The target is an Hsp20/alpha crystallin family protein from Thermoanaerobacteraceae.

Target sequence: MEIRQTPSPEVTGAISTGMPSWMVPPGIIPRADILDTGEQIVYLVDLAGVDPDKLVLEVSPTEIAINGPLSENFPRGTLLYAERPRGAYTRLLSLPPQADPERVSADLTNGVLVIRFAKKGRPEA

Starting minibinder sequence: GPARYAHFPLDAELDDVPRDADGNPLGDMELPLAPRRLRRAVRAFLRRHGVRPPRERRIRATISPALFRRVAREFGLRPVYRVRVR

In silico complex, binder last:
Amino acid sequence: MEIRQTPSPEVTGAISTGMPSWMVPPGIIPRADILDTGEQIVYLVDLAGVDPDKLVLEVSPTEIAINGPLSENFPRGTLLYAERPRGAYTRLLSLPPQADPERVSADLTNGVLVIRFAKKGRPEA
Amino acid sequence: GPARYAHFPLDAELDDVPRDADGNPLGDMELPLAPRRLRRAVRAFLRRHGVRPPRERRIRATISPALFRRVAREFGLRPVYRVRVR
């Protein structure tokens, strides 16, 4: 499967920043795991430093879109060495067909976004 | 294009969210710019269900999740749900 992290105008740009998609700079691609717990489909997404008030999560029947800028609540000054990624997190991930896009919860804990989907045709876990 | 719906999962506690007569939360639907023929058809469908969105190129309406699902299905639109992050 070839998954390109090319932002789509509808998913990444207009949602995360309030800007039109054509104005959004290239983003930070957060690393993610997808797991099946038996009861749920769960995503773990590394979003260290993301602004929790501006983080946007959108779910369609086939995809998850994650967008959010880095927080600005950090000290500023002259950079003597710069290694951290800059910009905003942006990622599009596939949703497996057994996951119910309408039964979802999401928690940002310790810089990790935890997204939980109930499976289709099941009672609540 | 996709039809967007901002709703909160069943575990959400919402003080300022509009509700229908049965107390069920209503969410904000948005259909981005779409061909005029589709916009007119969606508006007519919503009107038949008692919803009259403002006359704009973008359709916006505060509706139940059930009505949103019907709109998406009726017009072959891809639903996109905005999920609250806690």

Every structure and every effect on binding described here is computed, not measured.

The first design, H7N/R82P, gives a large predicted loss against the starting binder, with no reliable bound structure. Binder H7 only grazes target E102, but R82, on the binder's fourth strand, lies against target V56 and E58 and forms a salt bridge with the latter. Proline removes that charge and fits poorly in a strand, making it the likelier culprit. The starting binder remains the incumbent, the best design so far.

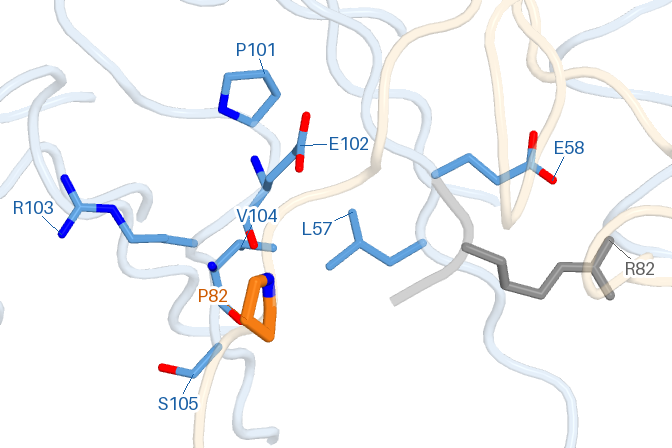
R82P laid onto the earlier design's pose near target L57 and E58, with the old side chain gray, the new one orange and the target's residues blue. Dashes in these pictures mark polar contacts in a single prediction; a bond that most other predictions lack is treated as absent in the text.

P79E/Y81R also brings a large predicted loss. In the incumbent, P79 rests on target P61, while Y81 pairs its backbone with target V59 and both touches and hydrogen-bonds to target E102. The variant cannot be placed with confidence. Charged, flexible side chains may be poor substitutes for two rings that supply close contact.

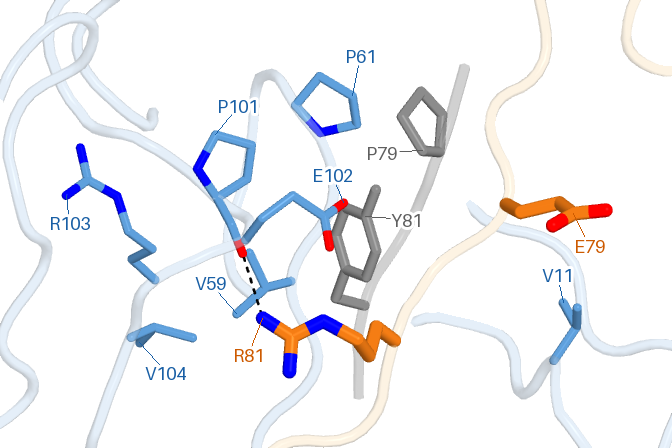
Y81R and P79E with target V59, P61 and E102.

With R82W/V85I/R86H, predicted binding falls sharply and no dependable complex emerges. The replacements remove the salt bridges from R82 to target E58 and from R86 to target D107. They also enlarge V85, which nestles among target L55, L57, A106 and L113. Lost charge pairing, crowding or both could be responsible.

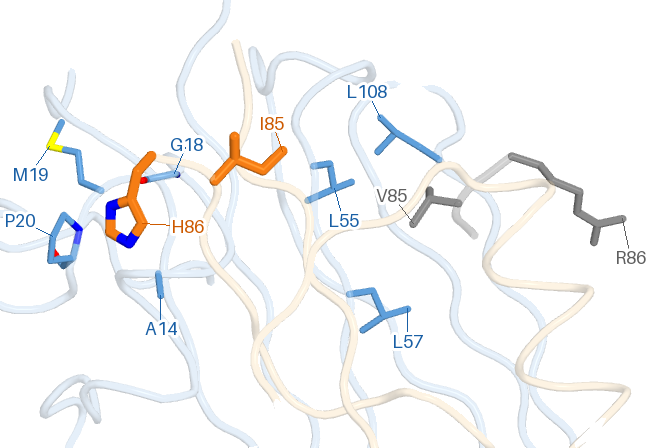
V85I and R86H laid onto the earlier design's pose, near target L55, L57 and L108.

H7F/V17L yields a predicted gain and becomes the incumbent. Where histidine in the first strand merely brushed target E102, phenylalanine lies against target E58. The binder shifts, giving up a hydrogen bond from its R78 to target S60. Binder position 17 has no lasting contact before or after, so the larger nonpolar ring at 7 is the more plausible cause.

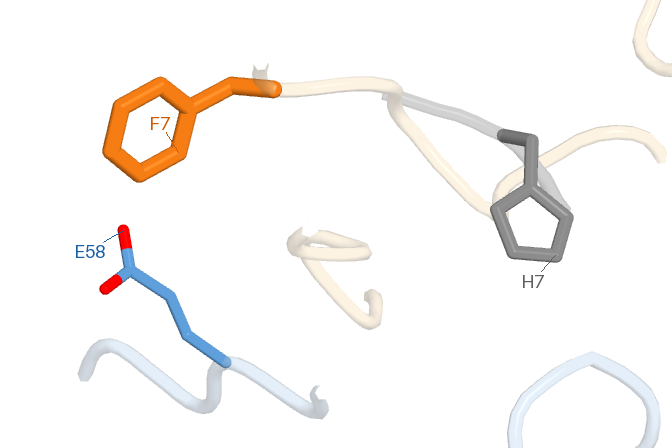
H7F beside target E58, with the old binder laid onto the new pose.

E13D/A72V/F75Y leaves predicted binding about level, and the incumbent stays. Binder position 13 is in a loop, and 72 and 75 are in the second helix. None holds a contact with the target in either design, which fits the lack of effect.

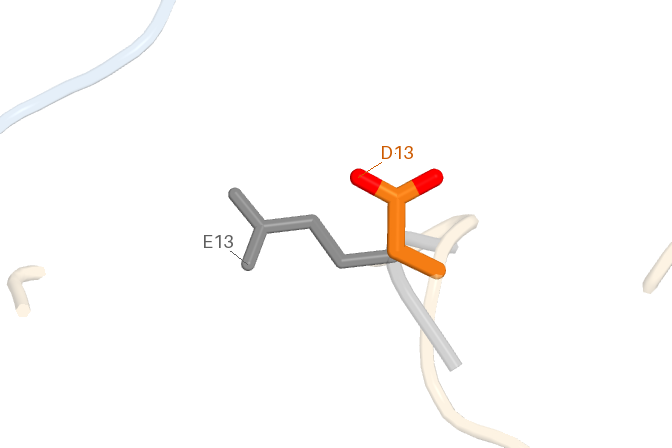
E13D, with no target residue close enough to be drawn.

A large predicted loss follows L10I/V83T/R86E, which has no trustworthy pose. Binder L10 normally touches target E102. V83 pairs its backbone with target L57 and sits against L57, V59 and V104, so threonine would bring a hydroxyl into a hydrophobic patch. R86 makes backbone hydrogen bonds to target A106 and L108, and glutamate there could be repelled by the intervening D107.

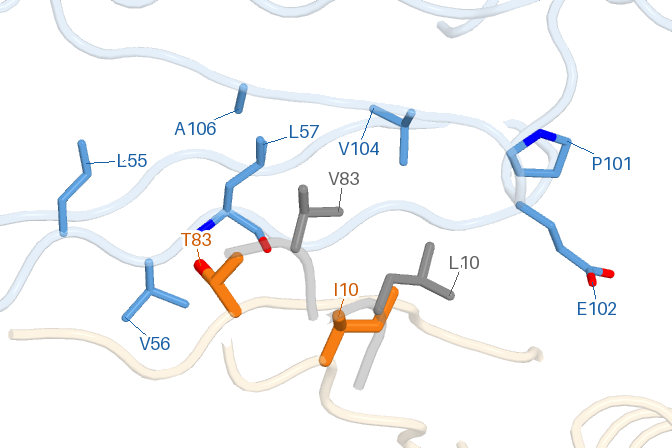
V83T and L10I laid onto the earlier design's pose, near target L57, E102 and V104.

Y5K/L10F/V83Q likewise produces a steep predicted loss and no credible complex. Binder Y5 has no persistent contact at this stage, while L10 meets target E102. Glutamine at 83 again puts a polar group where valine meets target L57, V59 and V104. That patch probably needs a nonpolar partner, although both designs testing it also change L10.

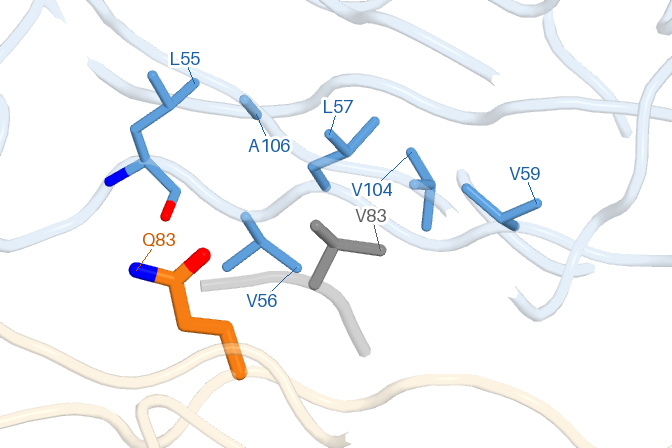
V83Q laid onto the earlier design's pose, among target L57, V59 and V104.

For A3K/P79Y/Y81R, the predicted loss is large, and the binding mode is unresolved. Binder A3 makes no regular contact, but P79 against target P61 and Y81 against target V59 and E102 are both replaced again. Arginine might seem a natural partner for E102, yet neither design with Y81R holds together. Since both also remove P79, the blame cannot be divided.

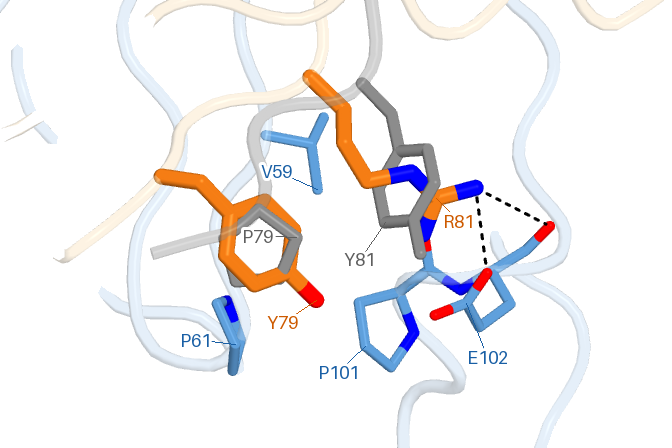
Y81R and P79Y with target V59, P61 and E102.

L33A/P65R/R73A delivers a predicted gain and takes over as the incumbent. Proline at 65, in the binder's second helix, had no stable contact. Arginine there forms a salt bridge with target E102 and a hydrogen bond to its backbone, joining binder R69, which already pairs with that glutamate. Neither alanine engages the target, nor did the residues they replace, so the added charge pair is the likeliest explanation.

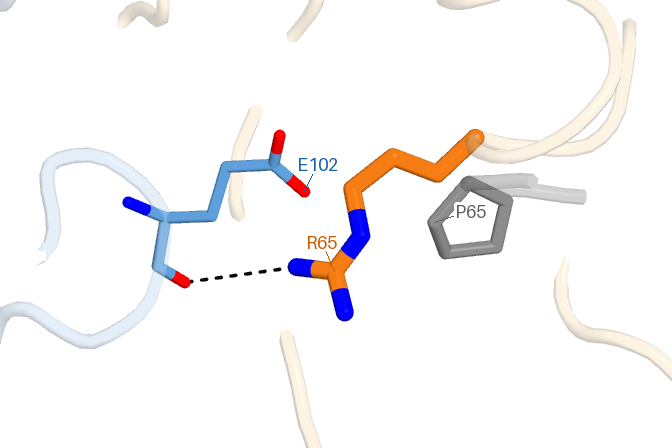
P65R beside target E102.

T62L/F75Y/R78I registers a predicted gain too, and all three replacements pass into the new incumbent. Binder positions 62 and 75 make no sustained contact before or after. At 78, an arginine that by now hydrogen-bonds to target T62 gives way to an isoleucine that just skims target S60 and P61. The contacts do not explain the gain, though isoleucine's preference for strands might help the binder hold its shape.

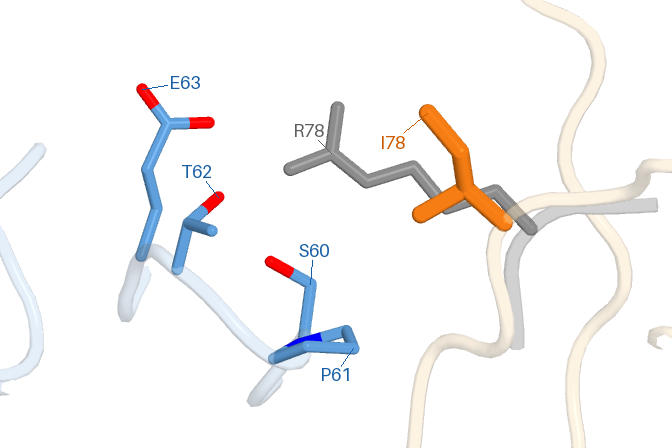
R78I near target S60, P61 and T62.

L10I/P79Q incurs a large predicted loss, leaving no convincing bound arrangement. The replacements affect L10 against target E102 and P79 against target P61. Glutamate, tyrosine and now glutamine at 79 have all accompanied heavy losses, suggesting that proline's compact, rigid ring matters. However, L10I has also appeared in such a loss before.

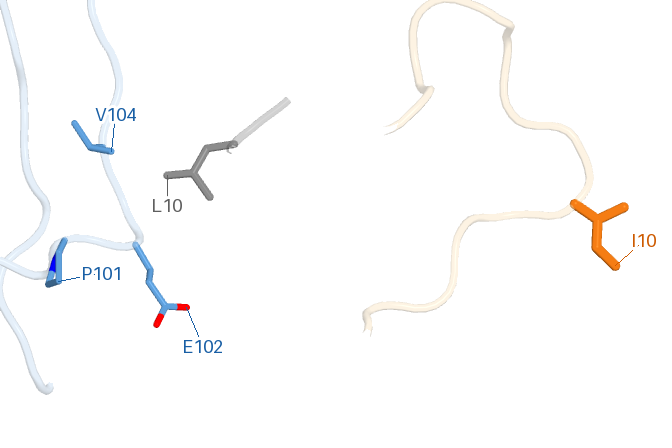
L10I laid onto the earlier design's pose, near target P101, E102 and V104.

D15S/D16N makes essentially no predicted difference and is not kept. These binder loop positions have no consistent contact with the target in either form, so removing their two negative charges apparently matters little.

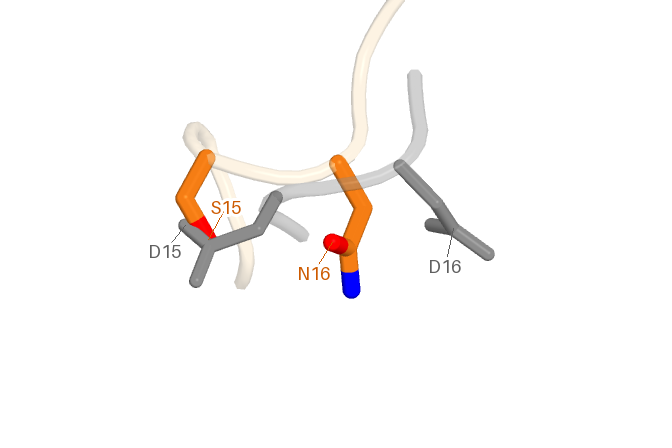
D15S and D16N, with no target residue close enough to be drawn.

Predicted binding drops steeply with P18R/N24R/V85I, and the model finds no dependable placement. Binder P18 and N24 are loop residues without lasting target contacts, whereas V85 fits against target L55, A106 and L113. This second loss involving V85I suggests little room for even one extra carbon, although the new arginines could also disturb the binder's fold.

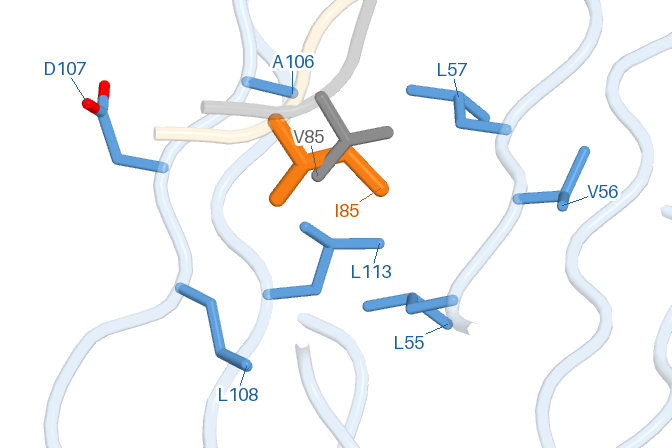
V85I among target L55, L57, A106 and L113.

R58H/R82Q/R86K results in a large predicted loss, with the complex again uncertain. Binder R58 has only a glancing contact with target S16. Glutamine at 82 cannot keep the salt bridge to target E58, a shortcoming it shares with the proline and tryptophan tried earlier. Lysine at 86 retains the positive charge but may not sit against target D107 as arginine does.

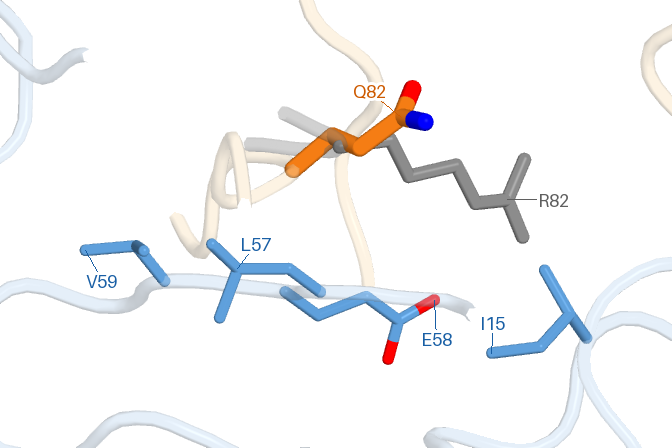
R82Q laid onto the earlier design's pose, near target L57, E58 and V59.

L10V/E30K shows a predicted loss, though a pose survives. The shorter valine contacts target V104 instead of E102, and K30 gives up glutamate's faint contacts with target S16, T17 and G18. Elsewhere, binder Y81 picks up target P101 and V85 picks up L57, but F7 loses target G18 and V83 loses V59. These new contacts seemingly fail to make up for the old ones, and the incumbent stands.

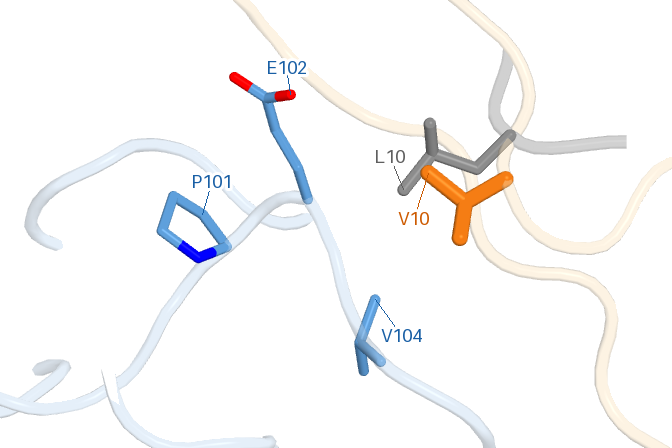
L10V near target P101, E102 and V104.

F7H/R65P/I78R, which restores three starting residues, causes a large predicted loss. Phenylalanine at 7 had come to rest against target G18, P20 and E58, whereas histidine keeps no firm contact. Proline at 65 only grazes target E102, without arginine's salt bridge or hydrogen bond, and position 78 stays marginal. The binder shifts: V85 gains target L57, but P32 leaves target G18 and R82 no longer presses against E58. This supports the three reversed replacements as a group, without separating their contributions.

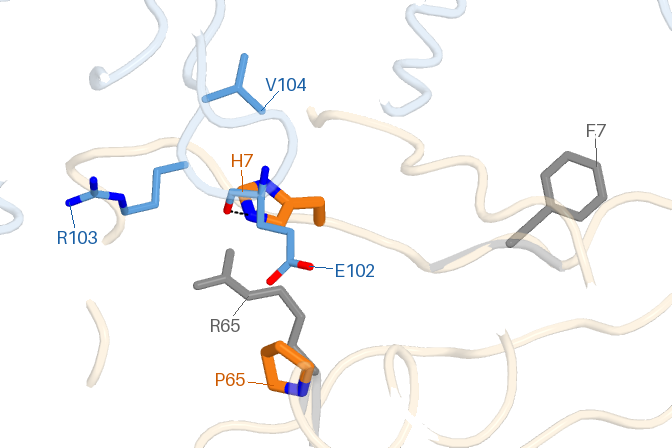
F7H and R65P with target E102, R103 and V104, the old binder laid onto the new pose.

R65S/R69N/R86K suffers a large predicted loss and has no well-defined pose. Serine and asparagine are short and neutral, so both salt bridges from the binder's helix to target E102 are forfeited. That offers a ready explanation, but R86K, beside target D107, has featured in an earlier loss and may contribute.

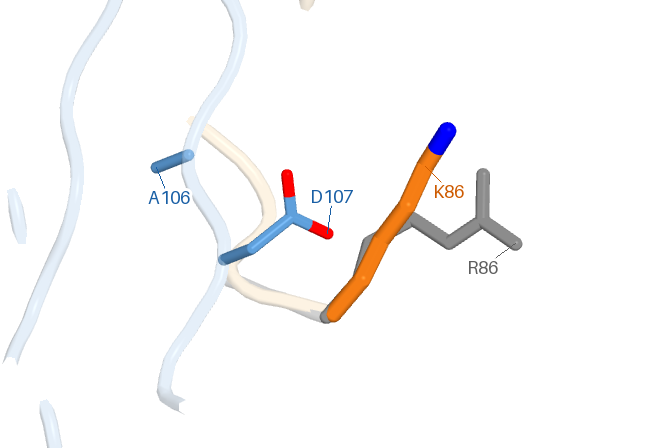
R86K beside target A106 and D107.

The predicted loss from R69N/V80K/Y81F is also large, with no reliable complex to inspect. N69 cannot form a salt bridge with target E102, and F81 lacks the hydroxyl that probably supplies tyrosine's hydrogen bond to the same residue. Lysine at 80 puts a charge where valine lies against target W22 and E58. Weaker support around E102 is a plausible cause, though not an isolated one.

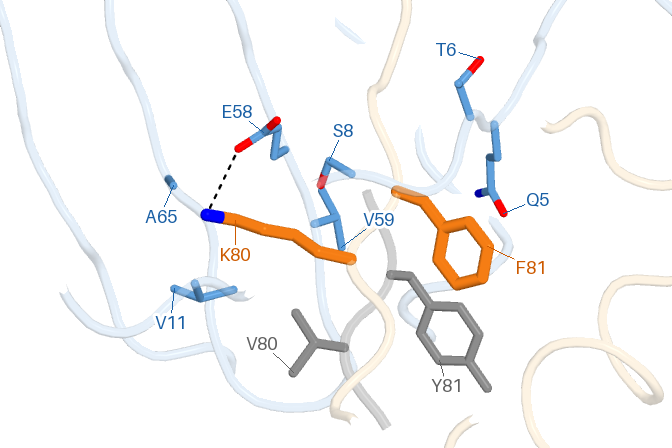
Y81F and V80K near target V11, E58 and V59.

The best design overall is the incumbent carrying H7F/V17L, L33A/P65R/R73A and T62L/F75Y/R78I. Together they give a large predicted gain over the start, with a confidently modelled interface.

Final sequence: GPARYAFFPLDAELDDLPRDADGNPLGDMELPAAPRRLRRAVRAFLRRHGVRPPRERRIRALISRALFRRVAAEYGLIPVYRVRVR

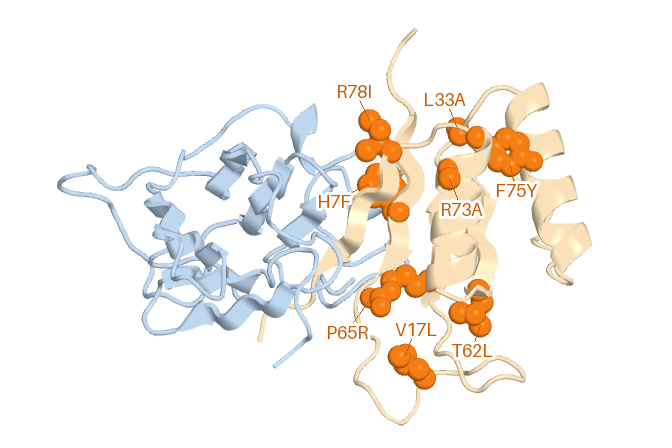
The whole final complex, with the target pale blue, the binder pale orange and the side chains that differ from the start as orange spheres.

The predictions favor a binder whose fourth strand and tail run along the target, with backbone hydrogen bonds from Y81 to target V59, from V83 to L57, and from R86 to A106 and L108. Small hydrophobic side chains suit the patches along this edge: V83 against target L57, V59 and V104, and V85 against L55, A106 and L113. Binder P79 on target P61 and V80 against W22 and E58 extend the fit.

The target's acidic residues appear to want arginine, at binder 82 for E58, at 65 and 69 for E102, and at 86 beside D107. Binder Y81 and L10 complete the contacts around E102. On the first strand, aromatic rings are favored, with F7 against target G18, P20 and E58, and Y5 against P20 and W22.

The predictions argue against polar residues at binder 83, extra bulk at 85, removing those arginines, and replacing L10, P79 or Y81, while changes at 13, 15, 16 and 72 look tolerated. Because every design combines replacements, each preference for a single position remains an inference.